The target is the general stress protein CsbD from a Betaproteobacteria bacterium, possibly just one domain of it. The site is a short loop carrying two arginines, along with the helices on either side. The binder is an antibody Fv.

Target: MEWHRIAGDWQHFKGNALRHWRRLTAEQVDAIAGKRAELASEIQQAYRLSSEQAEKQLTAWQQAQKERQPLK

Starting Fv: VH: EVQLQQSGAELVKPGSSVKISCKTSGDSSTDLFINWVKQSHGKSLEWIGNIDPEDGFTRYNQKFKGKATLTVDKSSSTAYIQLNSLTSEDSAVYYCARIALPDPRTLSRPMAYWGQGTTLTVSS VL: DIVMTQSPASLSASVGDTVTITCRASEFISNRLTWYQQKQGGSPQLLVYAASNKEDAVPSRFSGSGSGTQFSLKINRLQPEDFGTYYCQHQAFGPAAFGGGTKLEIK

Predicted starting complex, target first:
Amino acid sequence: MEWHRIAGDWQHFKGNALRHWRRLTAEQVDAIAGKRAELASEIQQAYRLSSEQAEKQLTAWQQAQKERQPLK
Amino acid sequence: EVQLQQSGAELVKPGSSVKISCKTSGDSSTDLFINWVKQSHGKSLEWIGNIDPEDGFTRYNQKFKGKATLTVDKSSSTAYIQLNSLTSEDSAVYYCARIALPDPRTLSRPMAYWGQGTTLTVSS
Amino acid sequence: DIVMTQSPASLSASVGDTVTITCRASEFISNRLTWYQQKQGGSPQLLVYAASNKEDAVPSRFSGSGSGTQFSLKINRLQPEDFGTYYCQHQAFGPAAFGGGTKLEIK
């Protein structure tokens, strides 16, 4: 999934991010506001990863995201 | 139904250490954060910290760093708090509490399930 | 650190009364406030999360409100089972903190 779609529905995808990176807080993911570089930075800091390692995780997570299905 | 069962009351001497257990049962699907809370007699609740049972990641209230150590045994679904260098000020009821499944709209992690509490008495 | 100031510290009321308990955060916490009830001899129980969302099976007479730094828990038509101690808690900015509690006693 392209990032502009994730950013455009950040209210949904921030929940997915928080469930995946459990060391992040709701406040951190709110402040990210769909900015990919900010999410990468928070992942790097929370997990003490290199920028390359954090980017690898974020790319894999981004590729696994699916369009939100309409709710009833 | 999720249940948290804590180990029994402890009566210990100053300067010793104690380890309190918290076993989660009744939910086969999710390892969610376990929080620890102190309640001194007739006083408010104090958050000690939490632990992620998936990887052992911990957060501590700064007040309790060096006093409390949180661990988990994932194979037995049991979380532990170890309290060191005990004094009479550590006498309290200690609770474990697990969060609810996060609400995707609020991302809230409220403590939805609580253990029965473990009374610790530090007396000379 | 964010300090939660809860008031009143104690409150006497009769069955059938309506009461309001307040909680103030020293800094902006959005809606990241939770209310717990602790009955005498029991563990705390979740009532309200994210300022206004009631936990399942919480009676409709309970309502939470507020955002930012000012929050309230209102209890309409008090029942005998509502007496106990109420705590607010924030979960903003990492470490959680509880308010000092409000003991609700029968008049």

Residues are numbered sequentially along each chain, not by an antibody scheme. Binder residues are marked heavy-chain or light-chain, and the rest are the target's. Every structure and outcome here is computed, not measured. Each variant is compared with the baseline, the best design so far.

Heavy-chain Asp52 forms a salt bridge with Arg22, and heavy-chain Arg59 hydrogen-bonds to the backbone of Arg23. Is heavy-chain D52L/R59Y a stronger or weaker binder? Weaker, by prediction, with no reliable pose. Leucine cannot pair with a charge, which may contribute.

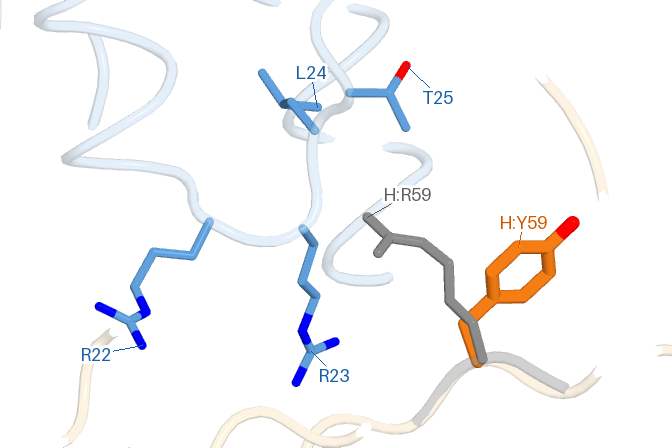
Heavy-chain R59Y, overlaid on the baseline pose near Arg22 to Thr25, with the old side chain gray, the new one orange and target residues blue. Here and below, any dashes link polar atoms that lie close in one sampled model; only those that persist from model to model count as bonds in the text.

Heavy-chain Phe57 rests against Arg23, while light-chain Ala92 grazes Glu27. Would you agree that heavy-chain F57L with light-chain A92W binds better? The prediction disagrees: it binds worse. Its placement is uncertain, though losing a flat ring against arginine could matter.

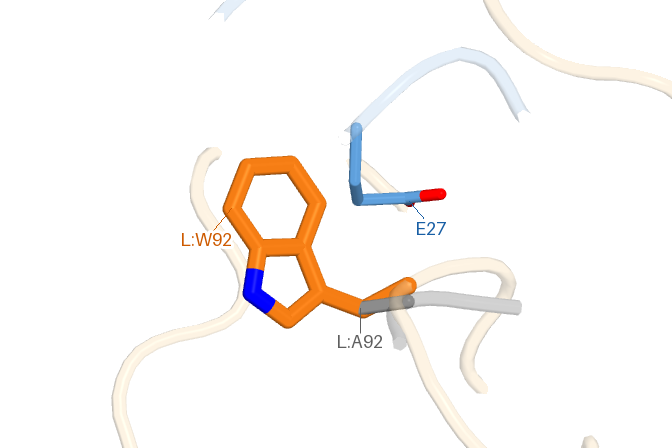
Light-chain A92W, overlaid on the baseline pose near Glu27.

Heavy-chain L32E/F57A changes a leucine that brushes Arg22 and the ring on Arg23. If only improvements are worth making, does it qualify? It doesn't; predicted binding goes down. No dependable pose emerges, and an added acid apparently cannot make up for the missing ring.

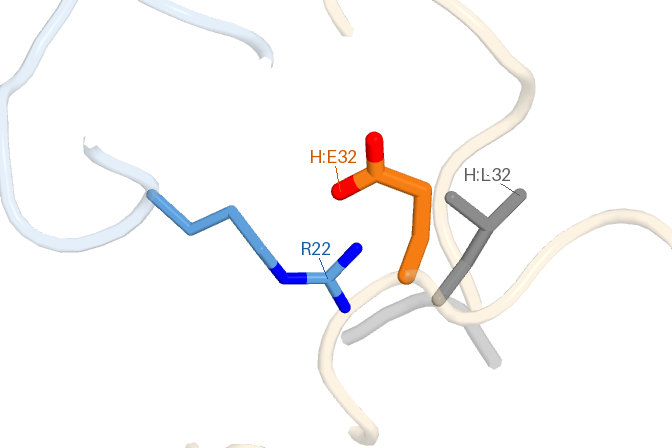
Heavy-chain L32E, overlaid on the baseline pose near Arg22.

Heavy-chain L32I/D52A alters the same leucine and the aspartate paired with Arg22. How well does it bind? Probably less well, and the model cannot place it. Both variants lacking this aspartate fall behind, suggesting that its charge matters, although each carries a second swap.

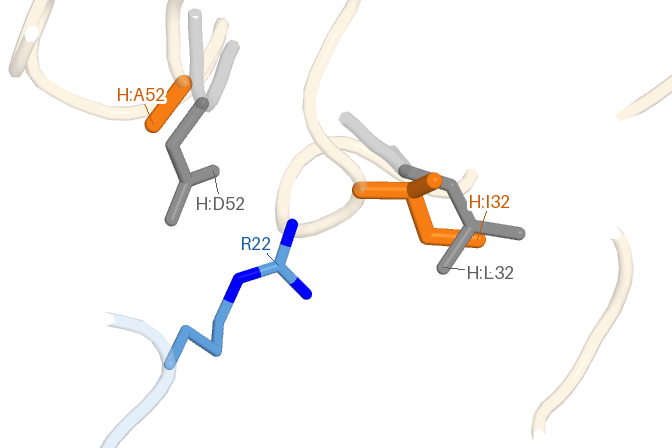
Heavy-chain L32I/D52A, overlaid on the baseline pose near Arg22.

Heavy-chain F57Y/L107A changes the ring on Arg23 and a leucine nestled against Lys14, Leu18 and Ala26. Stronger or weaker? Weaker, as modelled, with no trustworthy pose. Alanine offers less hydrophobic surface, but either swap could be responsible.

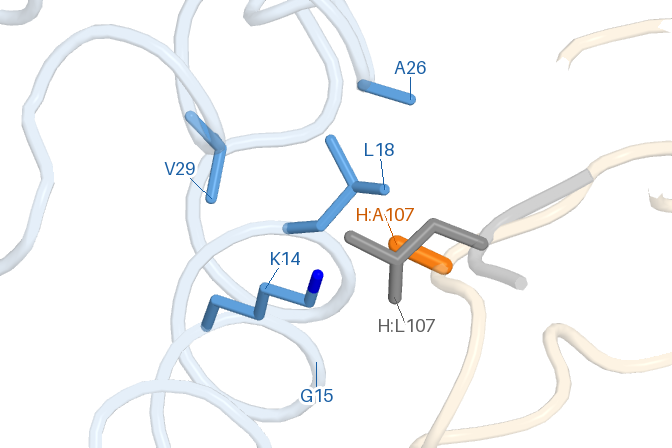
Heavy-chain L107A with Lys14, Gly15, Leu18, Ala26 and Val29.

Heavy-chain P53A with light-chain K54L replaces two residues that make no steady target contact. Is it fair to expect better binding? No, it is predicted to bind worse, without settling into place. Contacts do not explain this; the proline may help shape its loop.

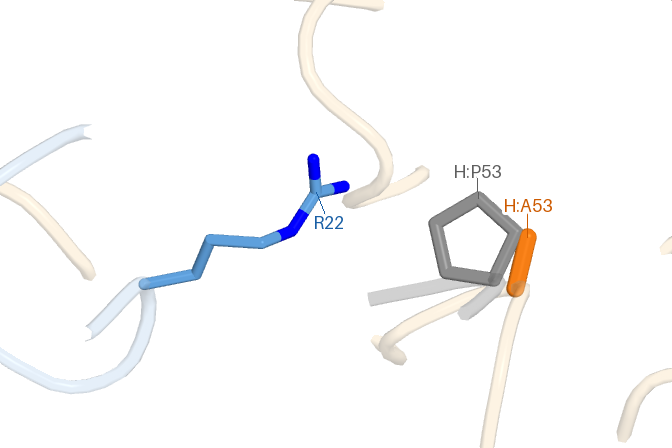
Heavy-chain P53A, overlaid on the baseline pose near Arg22.

Light-chain Arg32 forms salt bridges with Glu27 and Asp30, while light-chain Gln91 has no steady contact. Does light-chain R32Y/Q91T earn a place as an improvement? It doesn't; computed binding drops and the pose is unresolved. Tyrosine cannot keep those salt bridges, but the cause remains open.

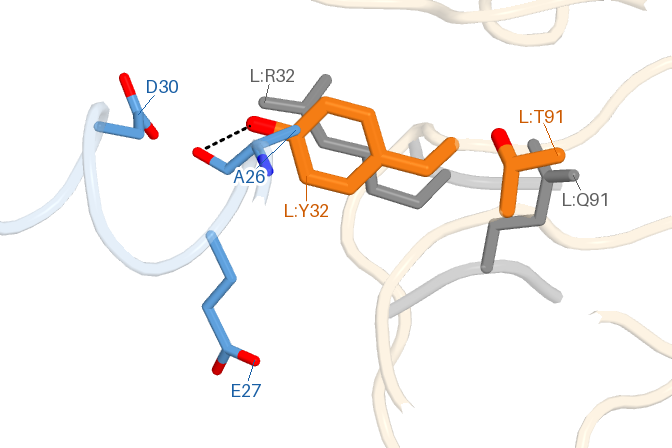
Light-chain R32Y/Q91T with Ala26, Glu27 and Asp30.

Light-chain R32Y/A92Y changes that same arginine and the alanine grazing Glu27. How well does this one bind? Probably better than before, and it becomes the baseline. Light-chain Tyr32 lies against Ala26 and Asp30 and hydrogen-bonds to the latter. Light-chain Tyr92 covers Ala26 and Glu27, with a backbone-to-backbone hydrogen bond to Glu27. Heavy-chain Leu107 also reaches Val29, while heavy-chain Glu54 loses its salt bridge to Arg22. Broad ring contact seems to outweigh the lost charge pairs. Since R32Y appears in the previous variant too, its companion swap evidently matters.

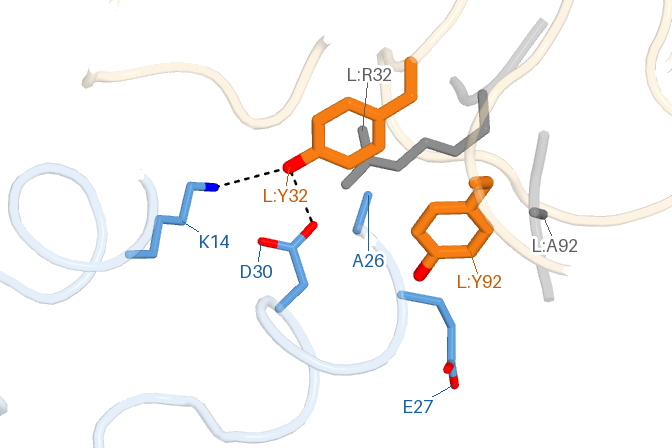
Light-chain R32Y/A92Y with Lys14, Ala26, Glu27 and Asp30.

Heavy-chain F57Y/P104E changes the ring on Arg23 and a proline skimming His12, Gly15, Asn16 and Arg19. Does it bind more strongly or more weakly? More weakly, the model says. The tyrosine still meets Arg23, but the glutamate makes only glancing contacts, and light-chain Tyr92 loses its backbone bond to Glu27, a possible cause.

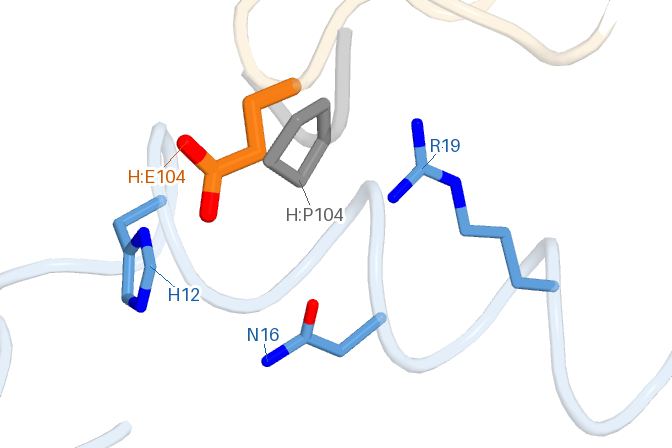
Heavy-chain P104E with His12, Asn16 and Arg19.

Heavy-chain P104D/L107A replaces that proline and the leucine touching Lys14, Leu18, Ala26 and Val29. Would you call it a better binder? The prediction says about equal, so the baseline stays. The aspartate presses against His12, and heavy-chain Arg109 gains a hydrogen bond to the Leu18 backbone. However, the alanine hardly reaches its neighbors, and heavy-chain Arg105 nears the like-charged Arg68. Gains and losses may cancel.

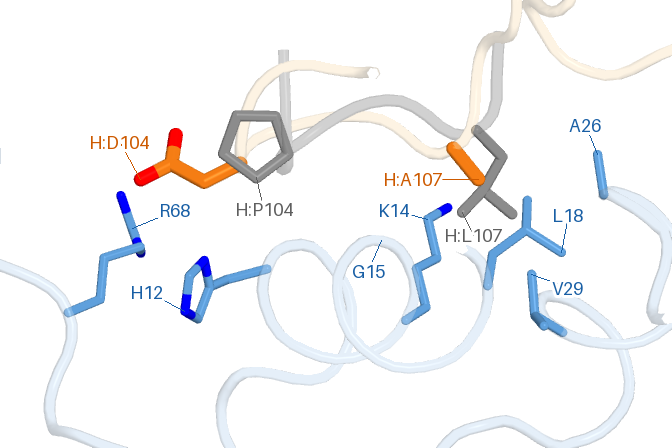
Heavy-chain P104D/L107A with His12, Lys14, Leu18, Ala26, Val29 and Arg68.

Heavy-chain P104I/R105S changes the proline again, plus an arginine lightly touching Gln11, His12, Lys14 and Leu71. Does it qualify as an advance? No; predicted binding falls sharply, with no credible pose. Such faint contacts hardly explain this, so altered loop shape is one guess.

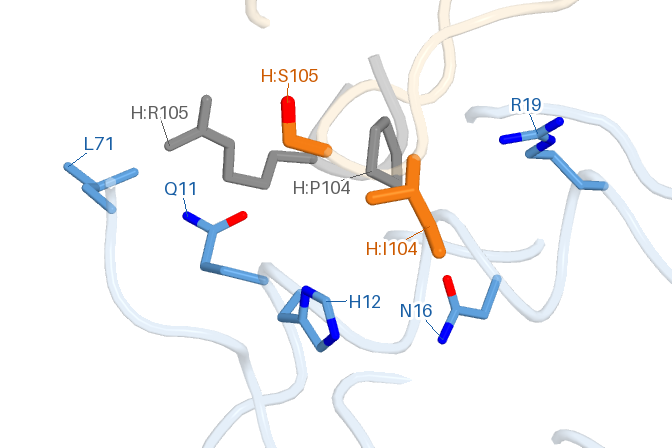
Heavy-chain P104I/R105S with Gln11, His12, Asn16, Arg19 and Leu71.

Heavy-chain F57L/L107M replaces the ring on Arg23 and the leucine in the patch around Leu18. How does binding fare? Probably far worse, with no settled placement. Both new residues are hydrophobic, so shape may count for more than greasiness here.

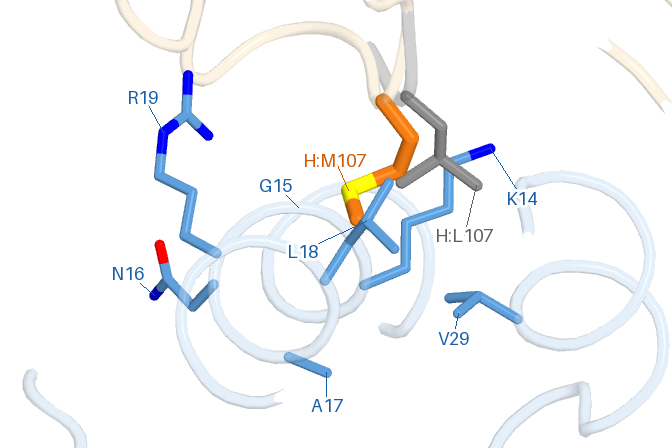
Heavy-chain L107M, overlaid on the baseline pose near Lys14, Leu18, Arg19 and Val29.

Light-chain Y32E/Y92V replaces the tyrosines covering Ala26, Glu27 and Asp30. Stronger or weaker? Much weaker, by prediction, and no pose is convincing. Both rings are gone, and the glutamate would plausibly be repelled by the two target acids.

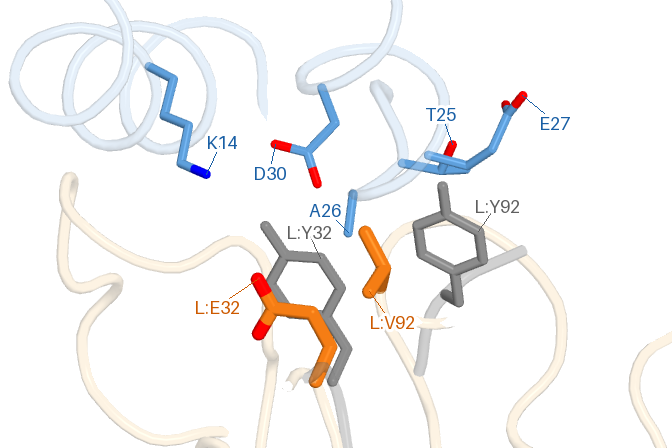
Light-chain Y32E/Y92V, overlaid on the baseline pose near Ala26, Glu27 and Asp30.

Heavy-chain F57W with light-chain S30N changes the ring on Arg23 and a serine just reaching Asp30. Do you agree that it binds better? The model agrees, and both swaps join the baseline. The tryptophan lies against Arg23, and the asparagine hydrogen-bonds to Asp30. A broader ring and a longer hydrogen-bond donor could each help, but their shares cannot be separated.

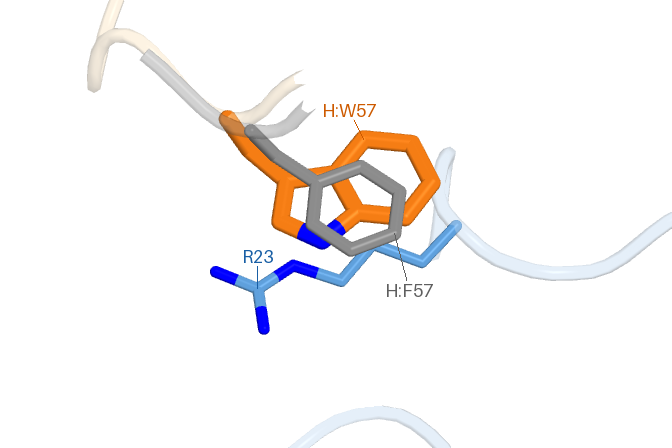
Heavy-chain F57W with Arg23.

Heavy-chain P104D/L107A returns on this baseline, where the proline has no steady contact and the leucine keeps its four neighbors. Does it make the cut as an improvement? It doesn't; predicted binding goes down. The aspartate touches His12 and bonds to it through the backbone, while the alanine retains only Leu18 and Ala26. The trade seems less favorable here, a reminder that the same swaps can fare differently on different baselines.

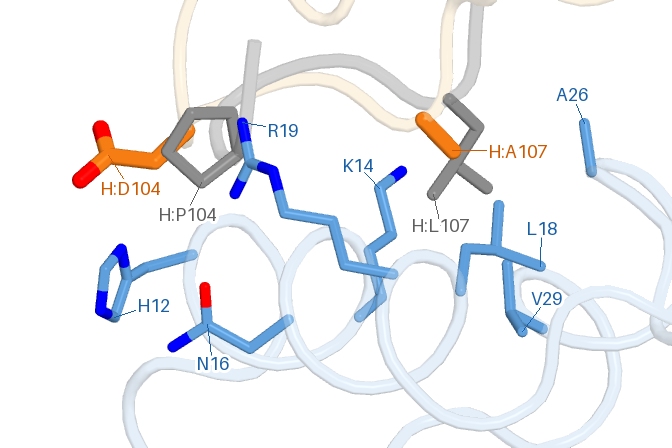
Heavy-chain P104D/L107A with His12, Lys14, Leu18, Ala26 and Val29.

Heavy-chain L32Y/L101Y replaces two leucines, neither in steady contact with the target. How well does it bind? Probably better than before, so both swaps are kept. Heavy-chain Tyr101 settles against Arg19, while heavy-chain Tyr32 still makes no lasting contact. Heavy-chain Thr30 takes over from heavy-chain Asp31 in making a backbone hydrogen bond to Arg22, and heavy-chain Asp52 now also presses against that arginine. Another ring against an arginine is a plausible gain, though the other tyrosine may help indirectly.

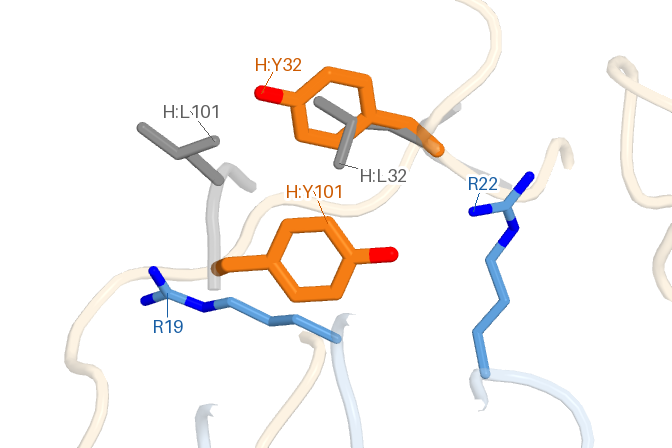
Heavy-chain L32Y/L101Y with Arg19 and Arg22.

This is the best design overall, carrying heavy-chain L32Y/F57W/L101Y and light-chain S30N/R32Y/A92Y. It is predicted to bind far better than the start, with a confidently modelled interface.

Final Fv: VH: EVQLQQSGAELVKPGSSVKISCKTSGDSSTDYFINWVKQSHGKSLEWIGNIDPEDGWTRYNQKFKGKATLTVDKSSSTAYIQLNSLTSEDSAVYYCARIAYPDPRTLSRPMAYWGQGTTLTVSS VL: DIVMTQSPASLSASVGDTVTITCRASEFINNYLTWYQQKQGGSPQLLVYAASNKEDAVPSRFSGSGSGTQFSLKINRLQPEDFGTYYCQHQYFGPAAFGGGTKLEIK

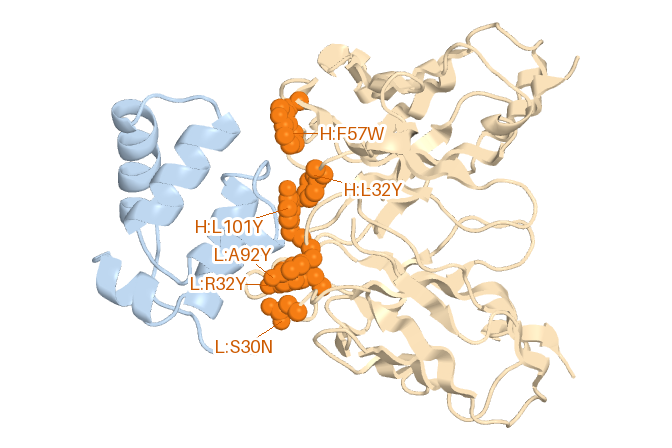
The final complex, with the target pale blue, the binder pale orange and side chains that differ from the start as orange spheres.

What, then, does this target want? At its arginines, the predictions favor aromatic rings backed by acids: heavy-chain Phe33 and Asp52 at Arg22, heavy-chain Trp57 and Asp55 at Arg23, and heavy-chain Tyr101 at Arg19. Heavy-chain Arg59 and Arg109 supply hydrogen bonds to the target loop's backbone, and heavy-chain Leu107 fills the patch formed by Lys14, Leu18, Ala26 and Val29. Around Ala26, Glu27 and Asp30, the predictions favor rings and neutral hydrogen-bond donors, namely light-chain Tyr32, Tyr92 and Asn30, over the original salt bridges.

They argue against removing the acid at heavy-chain 52 or the ring at heavy-chain 57, replacing heavy-chain Pro53, Pro104 or Leu107, or putting an acid at light-chain 32. Because every variant changes two residues, the advice for any single position remains an inference.